Editing a minibinder against a VRR-NUC domain protein

The target is a VRR-NUC domain-containing protein from the Bacteroidota/Chlorobiota group.

Target sequence: MRESDIQRKILKYLESQGGYAVKVVVANRSGVPDILYCLDGEFWAFEVKSPKGKQSPLQAWNQEQIEKAGGKYFVICSIEEVKQILGEYAKRKGNLQPTPN

Starting binder: SPLTEAERFRRANALALLAWIDAGVQAGRRGNPGRAREIARRLVRFILEEFADVLTPEEIRAAERIVEGQ

Co-folded model of the target and the binder:
Amino acid sequence: MRESDIQRKILKYLESQGGYAVKVVVANRSGVPDILYCLDGEFWAFEVKSPKGKQSPLQAWNQEQIEKAGGKYFVICSIEEVKQILGEYAKRKGNLQPTPN
Amino acid sequence: SPLTEAERFRRANALALLAWIDAGVQAGRRGNPGRAREIARRLVRFILEEFADVLTPEEIRAAERIVEGQ
Repeated sequence: MRESDIQRKILKYLESQGGYAVKVVVANRSGVPDILYCLDGEFWAFEVKSPKGKQSPLQAWNQEQIEKAGGKYFVICSIEEVKQILGEYAKRKGNLQPTPN
Repeated sequence: SPLTEAERFRRANALALLAWIDAGVQAGRRGNPGRAREIARRLVRFILEEFADVLTPEEIRAAERIVEGQ
């Protein structure tokens, strides 16, 4: 499965979860993550890599800045990883209850 | 435009990030708008601190408007 096919499936899945997903098509050399995603007032970034792929220094720098701002950043190589991440988020969101104290 | 090719890539990166932040603020209005604005404000500040040298004054003002009470 080619990386572009994986990204297309991820975008479709993310949109099905109620968020706003954007594929970054002009930033191939800028280090911006492949997929940017907004859900529930959260900012998420998904960087799609082959199993042997490594972040460039600029990608790592962008990850640091996004995380320092409070965003979420994931490096993934499959749609199954994205489904697991969103599935766990949904479980934690559904199980969160404020403590009375 | 006097921008070098490297500066053009830096500019494209900044504009892509700003567009993403704007989309997140819009999406946050349906969810947790205060949190979305807080995160967006920090990201916009970072972008302007790191990339203002490759942005026009109009683009800088537009970035500031993303987080101004929207």

Nothing here is measured at the bench; all structures and all effects on binding are computed predictions.

Is there any binding penalty from changing the binder's tryptophan 20 to leucine?

Result: Yes, a penalty is predicted. Trp20, in the binder's first helix, rests against the target's Leu36, Cys38, Phe43 and Ile66. With leucine, the binder cannot be placed reliably. Leucine is also hydrophobic, but it probably covers too little of this broad patch. The starting design remains the baseline.

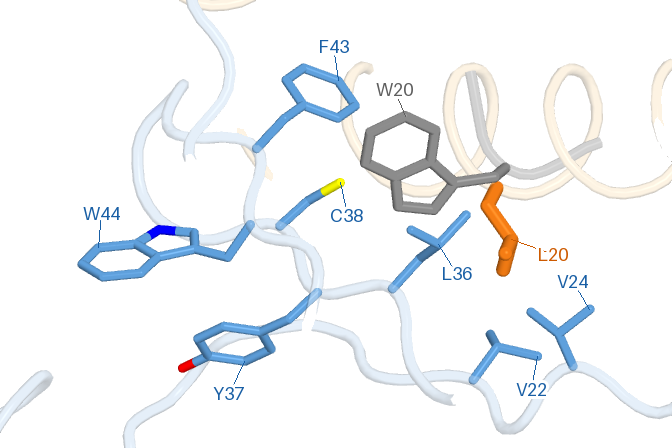
Tryptophan 20 to leucine near the target's Leu36, Cys38 and Phe43, with the old side chain gray, the new one orange and target residues blue. Dashes in these pictures mark polar contacts in a single prediction; the description keeps to bonds found in a majority of the models.

Evaluate the effect on affinity of arginine 42 to isoleucine, in the binder's second helix.

Result: Predicted affinity decreases. Arg42 lies against the target's Ala69, whereas the variant has no dependable binding arrangement. A short, branched side chain may lack the reach and polar tip that suit this spot. The edit is dropped.

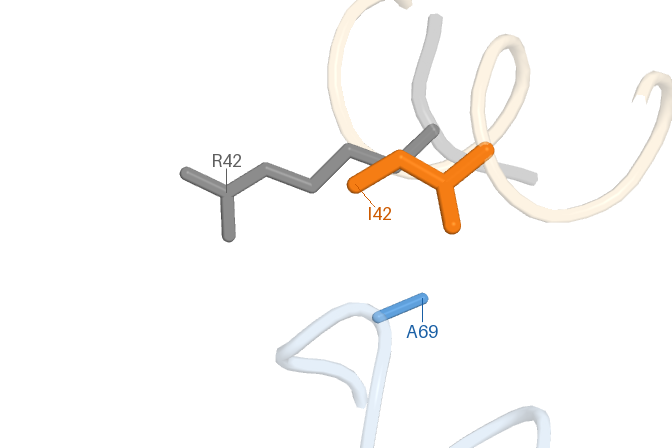
Arginine 42 to isoleucine beside the target's Ala69.

Would alanine 36 to threonine, in the second helix, hurt how the binder sticks?

Result: No, it should help, according to the prediction. Ala36 only grazes the target's Gly41 and Phe43. Thr36 packs against Phe43 and hydrogen-bonds to the Gly41 backbone through both its side chain and its own backbone. Threonine's hydroxyl and methyl seem well matched to a loop backbone beside an aromatic ring. The first helix also gains contacts with the target's Val26, Leu58 and Asn62. This variant becomes the baseline.

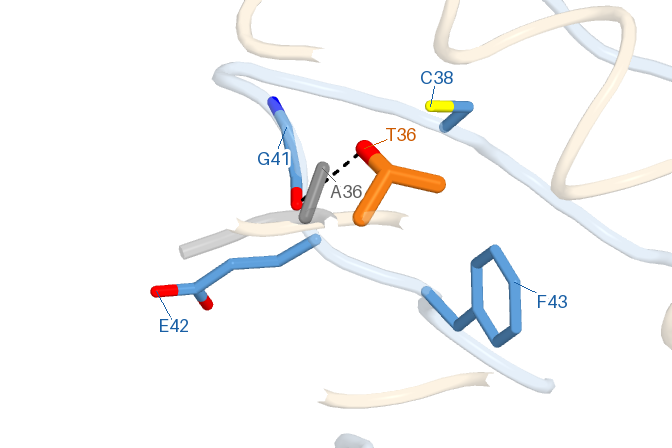
Alanine 36 to threonine next to the target's Gly41, Glu42 and Phe43.

Report the expected binding outcome of isoleucine 39 to phenylalanine relative to the baseline.

Result: Binding is likely impaired. The binder's Ile39, in the second helix, touches the target's Glu42, Phe43, Ala69 and Gly70. The new ring keeps Phe43 but trades the others for Gly71. The first helix is disturbed too, gaining contact with the target's Trp61, Gln65 and Ile66 while losing some with Val26, Val32 and Cys38. The ring may be too bulky to sit as isoleucine does, and the baseline stands.

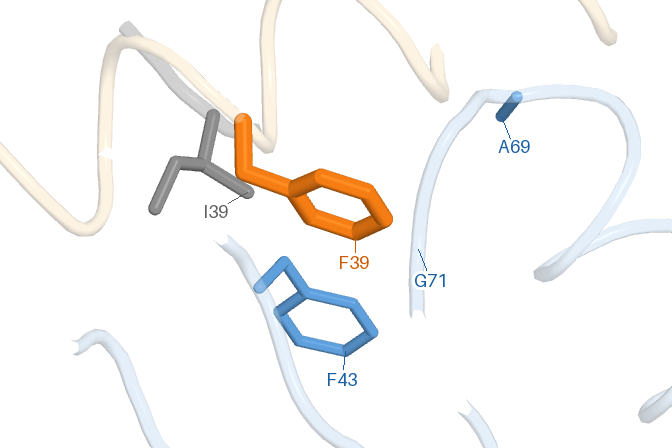
Isoleucine 39 to phenylalanine near the target's Phe43, Ala69 and Gly71, with the old binder laid onto the new pose.

Do phenylalanine 9 to aspartate and alanine 19 to valine, together in the first helix, improve recognition of the target?

Result: Yes, predicted recognition improves. Phe9 packs against the target's Arg29 and Leu58, while Asp9 merely brushes Leu58. At position 19, valine's extra methyl groups turn a glancing touch on the target's Val26 into proper packing. The binder's Ala16 and Trp20 also reach the target's Val32. Closer hydrophobic contact could explain the gain, but neither edit is tested alone. Both enter the baseline.

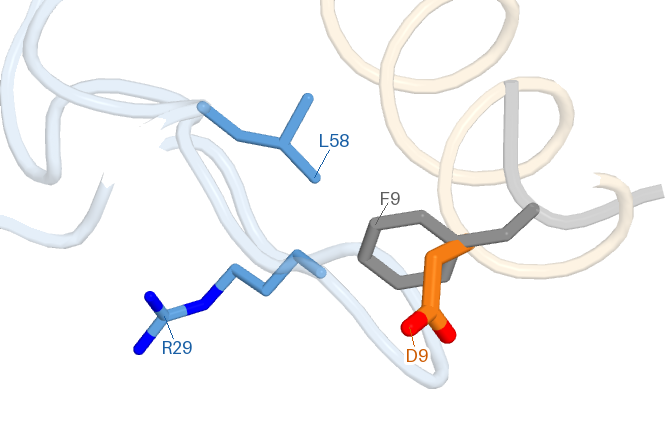
Phenylalanine 9 to aspartate near the target's Arg29 and Leu58.

Does isoleucine 39 to valine weaken binding?

Result: No, predicted binding looks about the same. Valine keeps the target's Phe43 and Ala69 but no longer reaches Gly70, and the binder's Arg42 loses a hydrogen bond to the Ala69 backbone. A compact, branched hydrophobic residue seems sufficient here. With no gain, the baseline keeps Ile39.

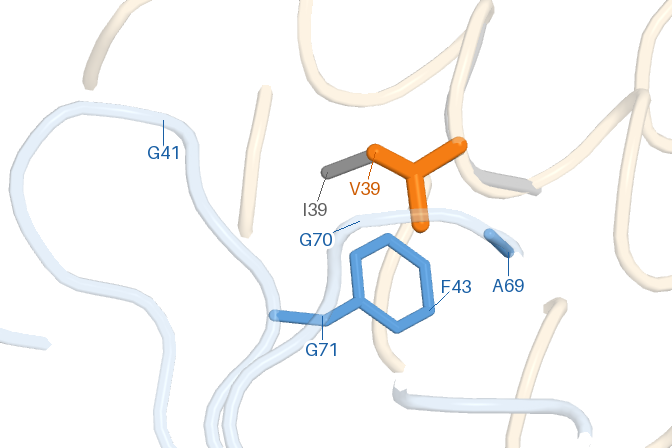
Isoleucine 39 to valine among the target's Phe43, Ala69 and Gly70.

Does alanine 40 to valine, in the second helix, carry a binding penalty?

Result: Yes, the model predicts one. Ala40 sits against the target's Phe43. Valine makes no lasting target contact, and the binder's Leu43 loses that ring as well. A new hydrogen bond from the binder's Arg35 to the target's Gly70 backbone does not compensate. There may be room for only a methyl group, so alanine stays.

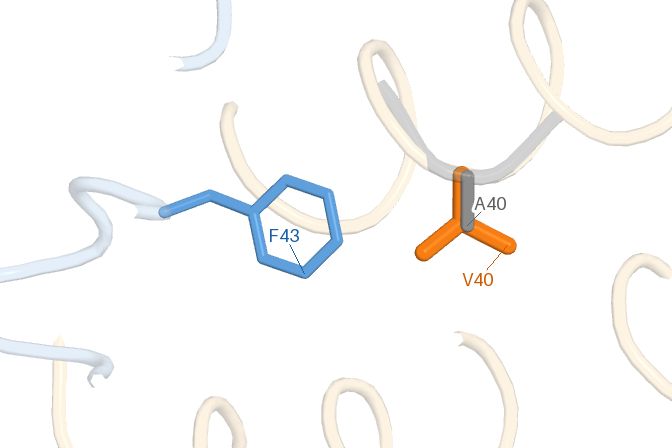
Alanine 40 to valine beside the target's Phe43.

Evaluate how arginine 30 to histidine, combined with phenylalanine 46 to leucine, affects affinity.

Result: There is no discernible effect on predicted affinity. Arg30, in the first helix, leans on the target's Tyr20, whereas histidine finds no steady partner. In the second helix, position 46 moves from the target's Lys68 and Ala69 to Gln65. The binder's Glu5 gains a salt bridge with the target's Arg29, while Ala40 loses its target contact with Phe43. These changes may offset one another, and neither edit is kept.

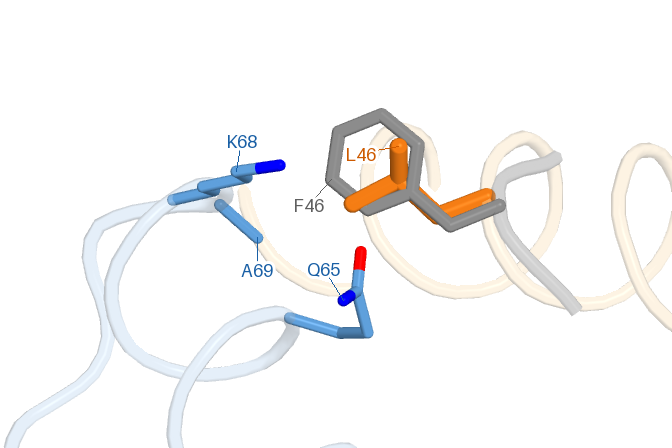
Phenylalanine 46 to leucine near the target's Gln65, Lys68 and Ala69.

Would threonine 36 to glutamate hurt the binder's hold on the target?

Result: Yes, it is predicted to hurt a great deal. Glutamate still lies against the target's Gly41 and Phe43, but the hydrogen bond to the Gly41 backbone is gone. A carboxylate cannot donate a hydrogen bond as threonine's hydroxyl can, and it may be repelled by the target's nearby Glu42. Thr36 stays.

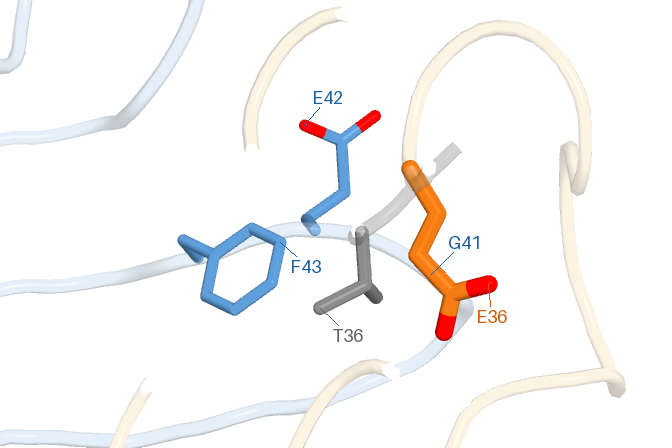
Threonine 36 to glutamate beside the target's Gly41, Glu42 and Phe43.

Report the expected outcome of arginine 30 to tryptophan with phenylalanine 51 to tryptophan.

Result: Binding is likely to be severely impaired. In the baseline, Arg30 meets the target's Tyr20, and Phe51, in the second helix, meets the target's Trp61. The variant yields no trustworthy complex. Either large ring could crowd the interface, but their effects cannot be separated. Both edits are discarded.

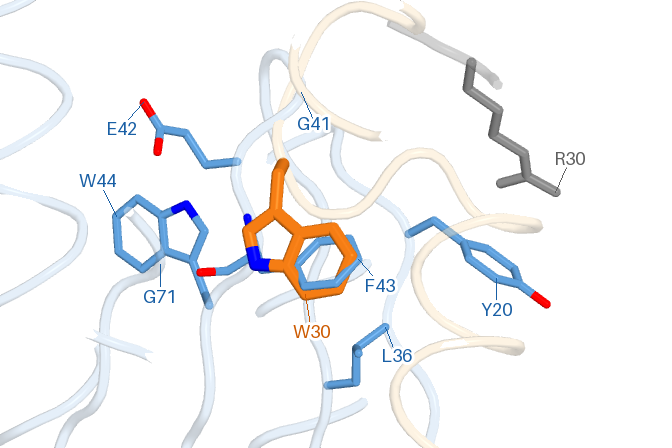
Arginine 30 to tryptophan near the target's Tyr20, Glu42 and Trp44, with the variant laid onto the earlier design's pose.

Does arginine 30 to tyrosine, on its own, confer improved recognition?

Result: No, predicted recognition worsens sharply, and the binder's placement becomes uncertain. Losing arginine's charge or its contact with the target's Tyr20 is an incomplete explanation, since the histidine variant gives up arginine and holds its ground. Tyrosine's larger ring may fit poorly, though the contacts do not settle this. Arg30 remains.

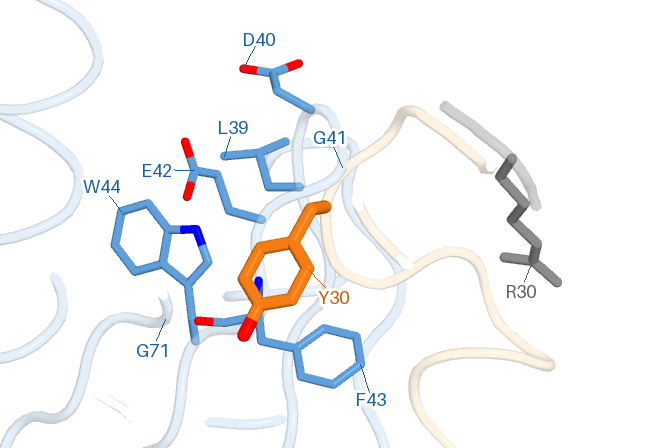
Arginine 30 to tyrosine near the target's Asp40, Glu42 and Trp44, with the variant laid onto the earlier design's pose.

Does pairing tryptophan 20 to leucine with isoleucine 39 to asparagine weaken binding?

Result: Yes, greatly, in the model, which finds no reliable fit. The baseline's Trp20 spans the target's Val24, Val32, Pro33, Leu36, Phe43, Ala45 and Ile66, while Ile39 covers Phe43, Ala69 and Gly70. The pair shrinks one hydrophobic side chain and makes the other polar. Leucine at 20 is already unfavorable alone, so asparagine's share is unknown. The baseline is unchanged.

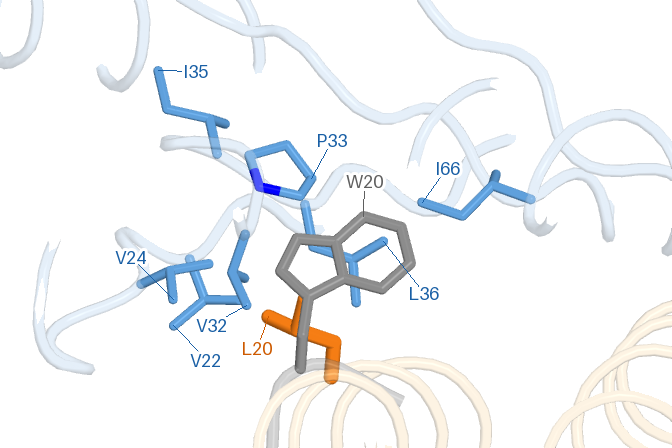
Tryptophan 20 to leucine among the target's Val24, Val32, Leu36 and Ile66.

Is there a binding penalty from arginine 30 to leucine plus arginine 35 to glutamine?

Result: Yes, a large one is predicted, with no convincing docked arrangement. Arg30 normally touches the target's Tyr20. Arg35, in the second helix, rests on the target's Gly41 and forms a salt bridge with Glu42, which neutral glutamine cannot do. That loss is a plausible cause, although leucine may contribute. Both arginines are retained.

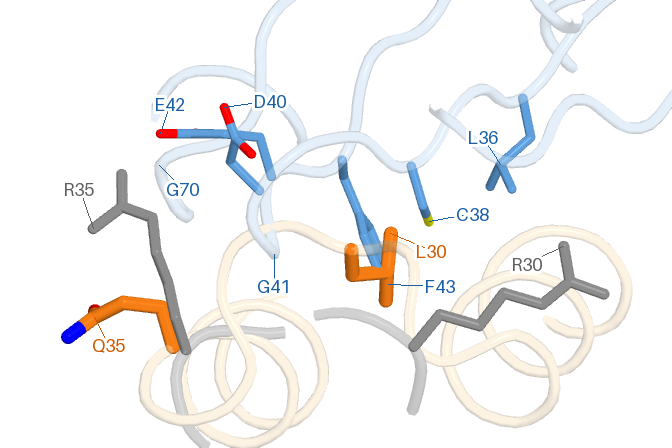
Arginine 35 to glutamine and arginine 30 to leucine near the target's Asp40, Gly41 and Glu42, with the variant laid onto the earlier design's pose.

Evaluate the effect on affinity of alanine 16 to leucine together with leucine 43 to alanine.

Result: Predicted affinity falls steeply, and the model cannot settle on a complex. The binder's Ala16, in the first helix, touches the target's Val26 and Val32. Its Leu43, in the second, packs against the target's Phe43, Gln65, Ile66 and Ala69. Alanine would probably leave a cavity there, and leucine at 16 might be too long, but neither is isolated. The pair is set aside.

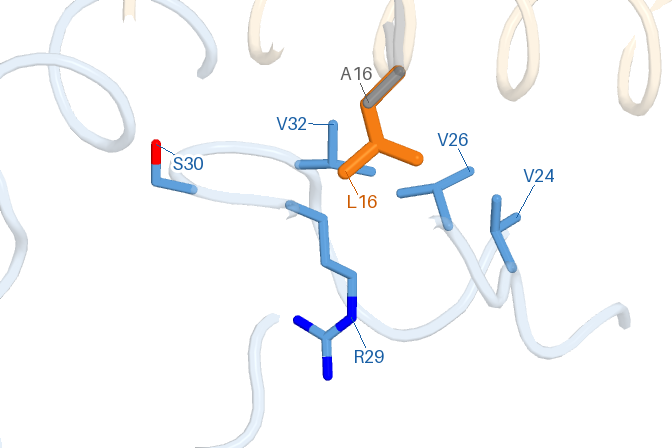
Alanine 16 to leucine near the target's Val24, Val26 and Val32, with the variant laid onto the earlier design's pose.

Would arginine 30 to tyrosine with threonine 36 to arginine hurt binding?

Result: Yes, it is expected to hurt badly, and no credible pose emerges. The edits replace the binder residues that touch the target's Tyr20 and hydrogen-bond to its Gly41. Arginine may be too long for threonine's niche, but tyrosine at 30 causes a large drop by itself, so this says little about position 36. Neither edit is carried forward.

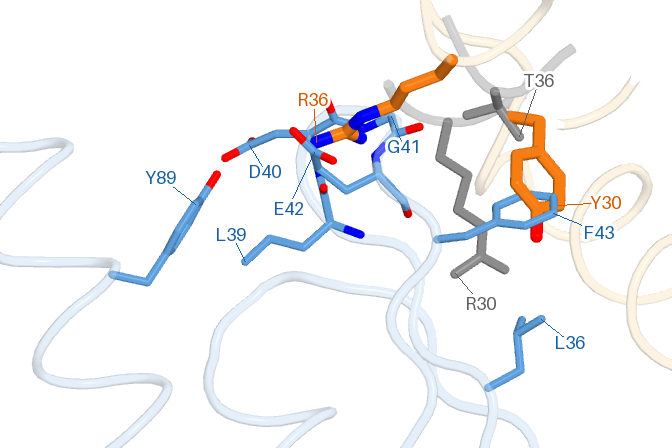
Threonine 36 to arginine and arginine 30 to tyrosine near the target's Asp40, Gly41 and Phe43, with the variant laid onto the earlier design's pose.

Report the expected binding outcome of alanine 16 to valine alone.

Result: Binding is likely much improved. The binder shifts on the target, and position 16 leaves the target's Val26 and Val32 for Val22. The binder's Asp9 and Ala12 now pack against Val26, and Asn13 against Val32. In exchange, Asn13 gives up the target's Leu58 and a hydrogen bond to Asn62, and Trp20 leaves Val24. A modest increase in hydrophobic bulk appears to seat the first helix better, so the benefit may come from the whole rearrangement. This variant becomes the baseline.

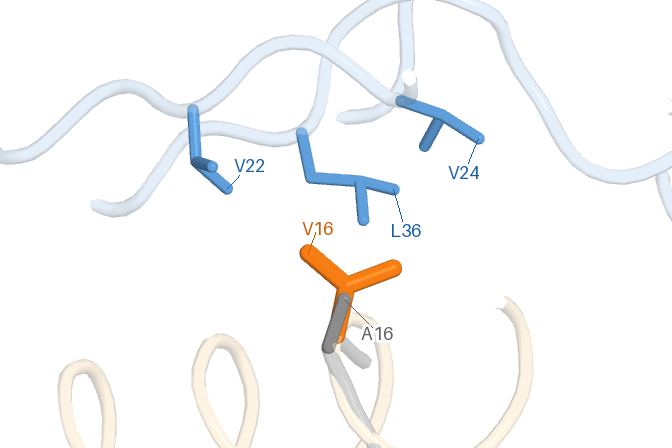
Alanine 16 to valine near the target's Val22, Val24 and Leu36, with the old binder laid onto the new pose.

Does tryptophan 20 to isoleucine give better recognition of the target?

Result: No, predicted recognition is far worse, with no well-defined complex. Trp20 now packs against the target's Leu36, Tyr37, Phe43 and Ile66 and hydrogen-bonds to the Tyr37 backbone. Like leucine, isoleucine lacks both the broad ring and its hydrogen-bond donor, which probably explains the loss. Trp20 stays.

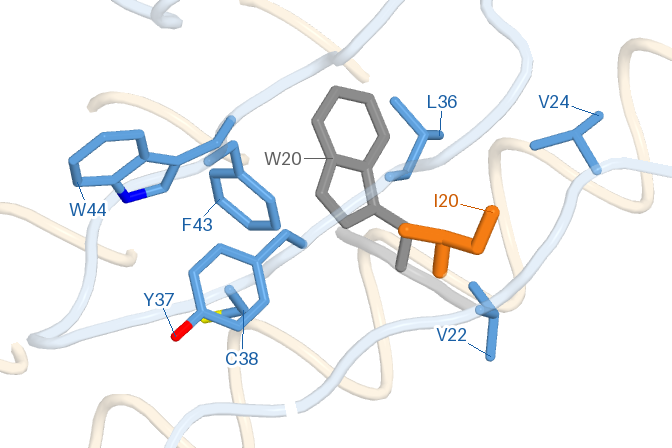
Tryptophan 20 to isoleucine near the target's Leu36, Tyr37 and Phe43.

The best design overall combines phenylalanine 9 to aspartate, alanine 16 to valine, alanine 19 to valine and alanine 36 to threonine. It is predicted to bind far better than the starting design, with a confidently modelled interface.

Final binder: SPLTEAERDRRANALVLLVWIDAGVQAGRRGNPGRTREIARRLVRFILEEFADVLTPEEIRAAERIVEGQ

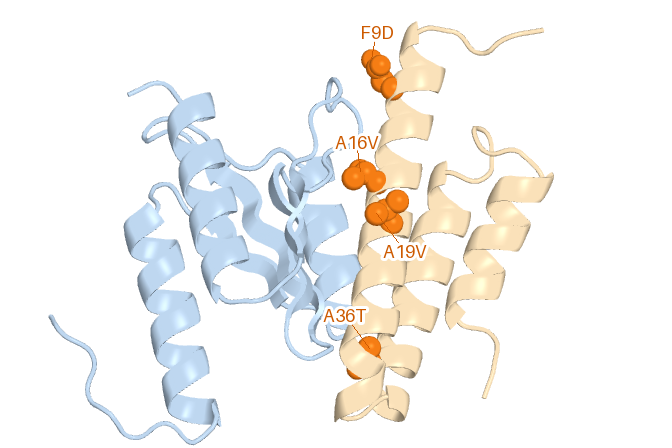
The whole final complex, with the target pale blue, the binder pale orange and side chains that differ from the start as orange spheres.

The predictions favor a hydrophobic core built around the target's Leu36, Phe43 and Ile66. On the binder, that means tryptophan at 20, isoleucine or valine at 39 and alanine at 40, supported by Leu17, Ile21 and Leu43. Valine at 16 suits the target's Val22. Asp9 and Val19 are favored as a pair, and in the final model Asp9 forms a salt bridge with the target's Arg29.

Around this core, the predictions favor polar binder residues: Thr36 bonding to the target's Gly41 backbone, Arg42 to its Ala69 backbone, and Arg35 pairing with its Glu42, though Arg35 is never edited alone. They argue against smaller aliphatic residues at 20, tyrosine at 30, glutamate at 36, phenylalanine at 39, valine at 40 and isoleucine at 42.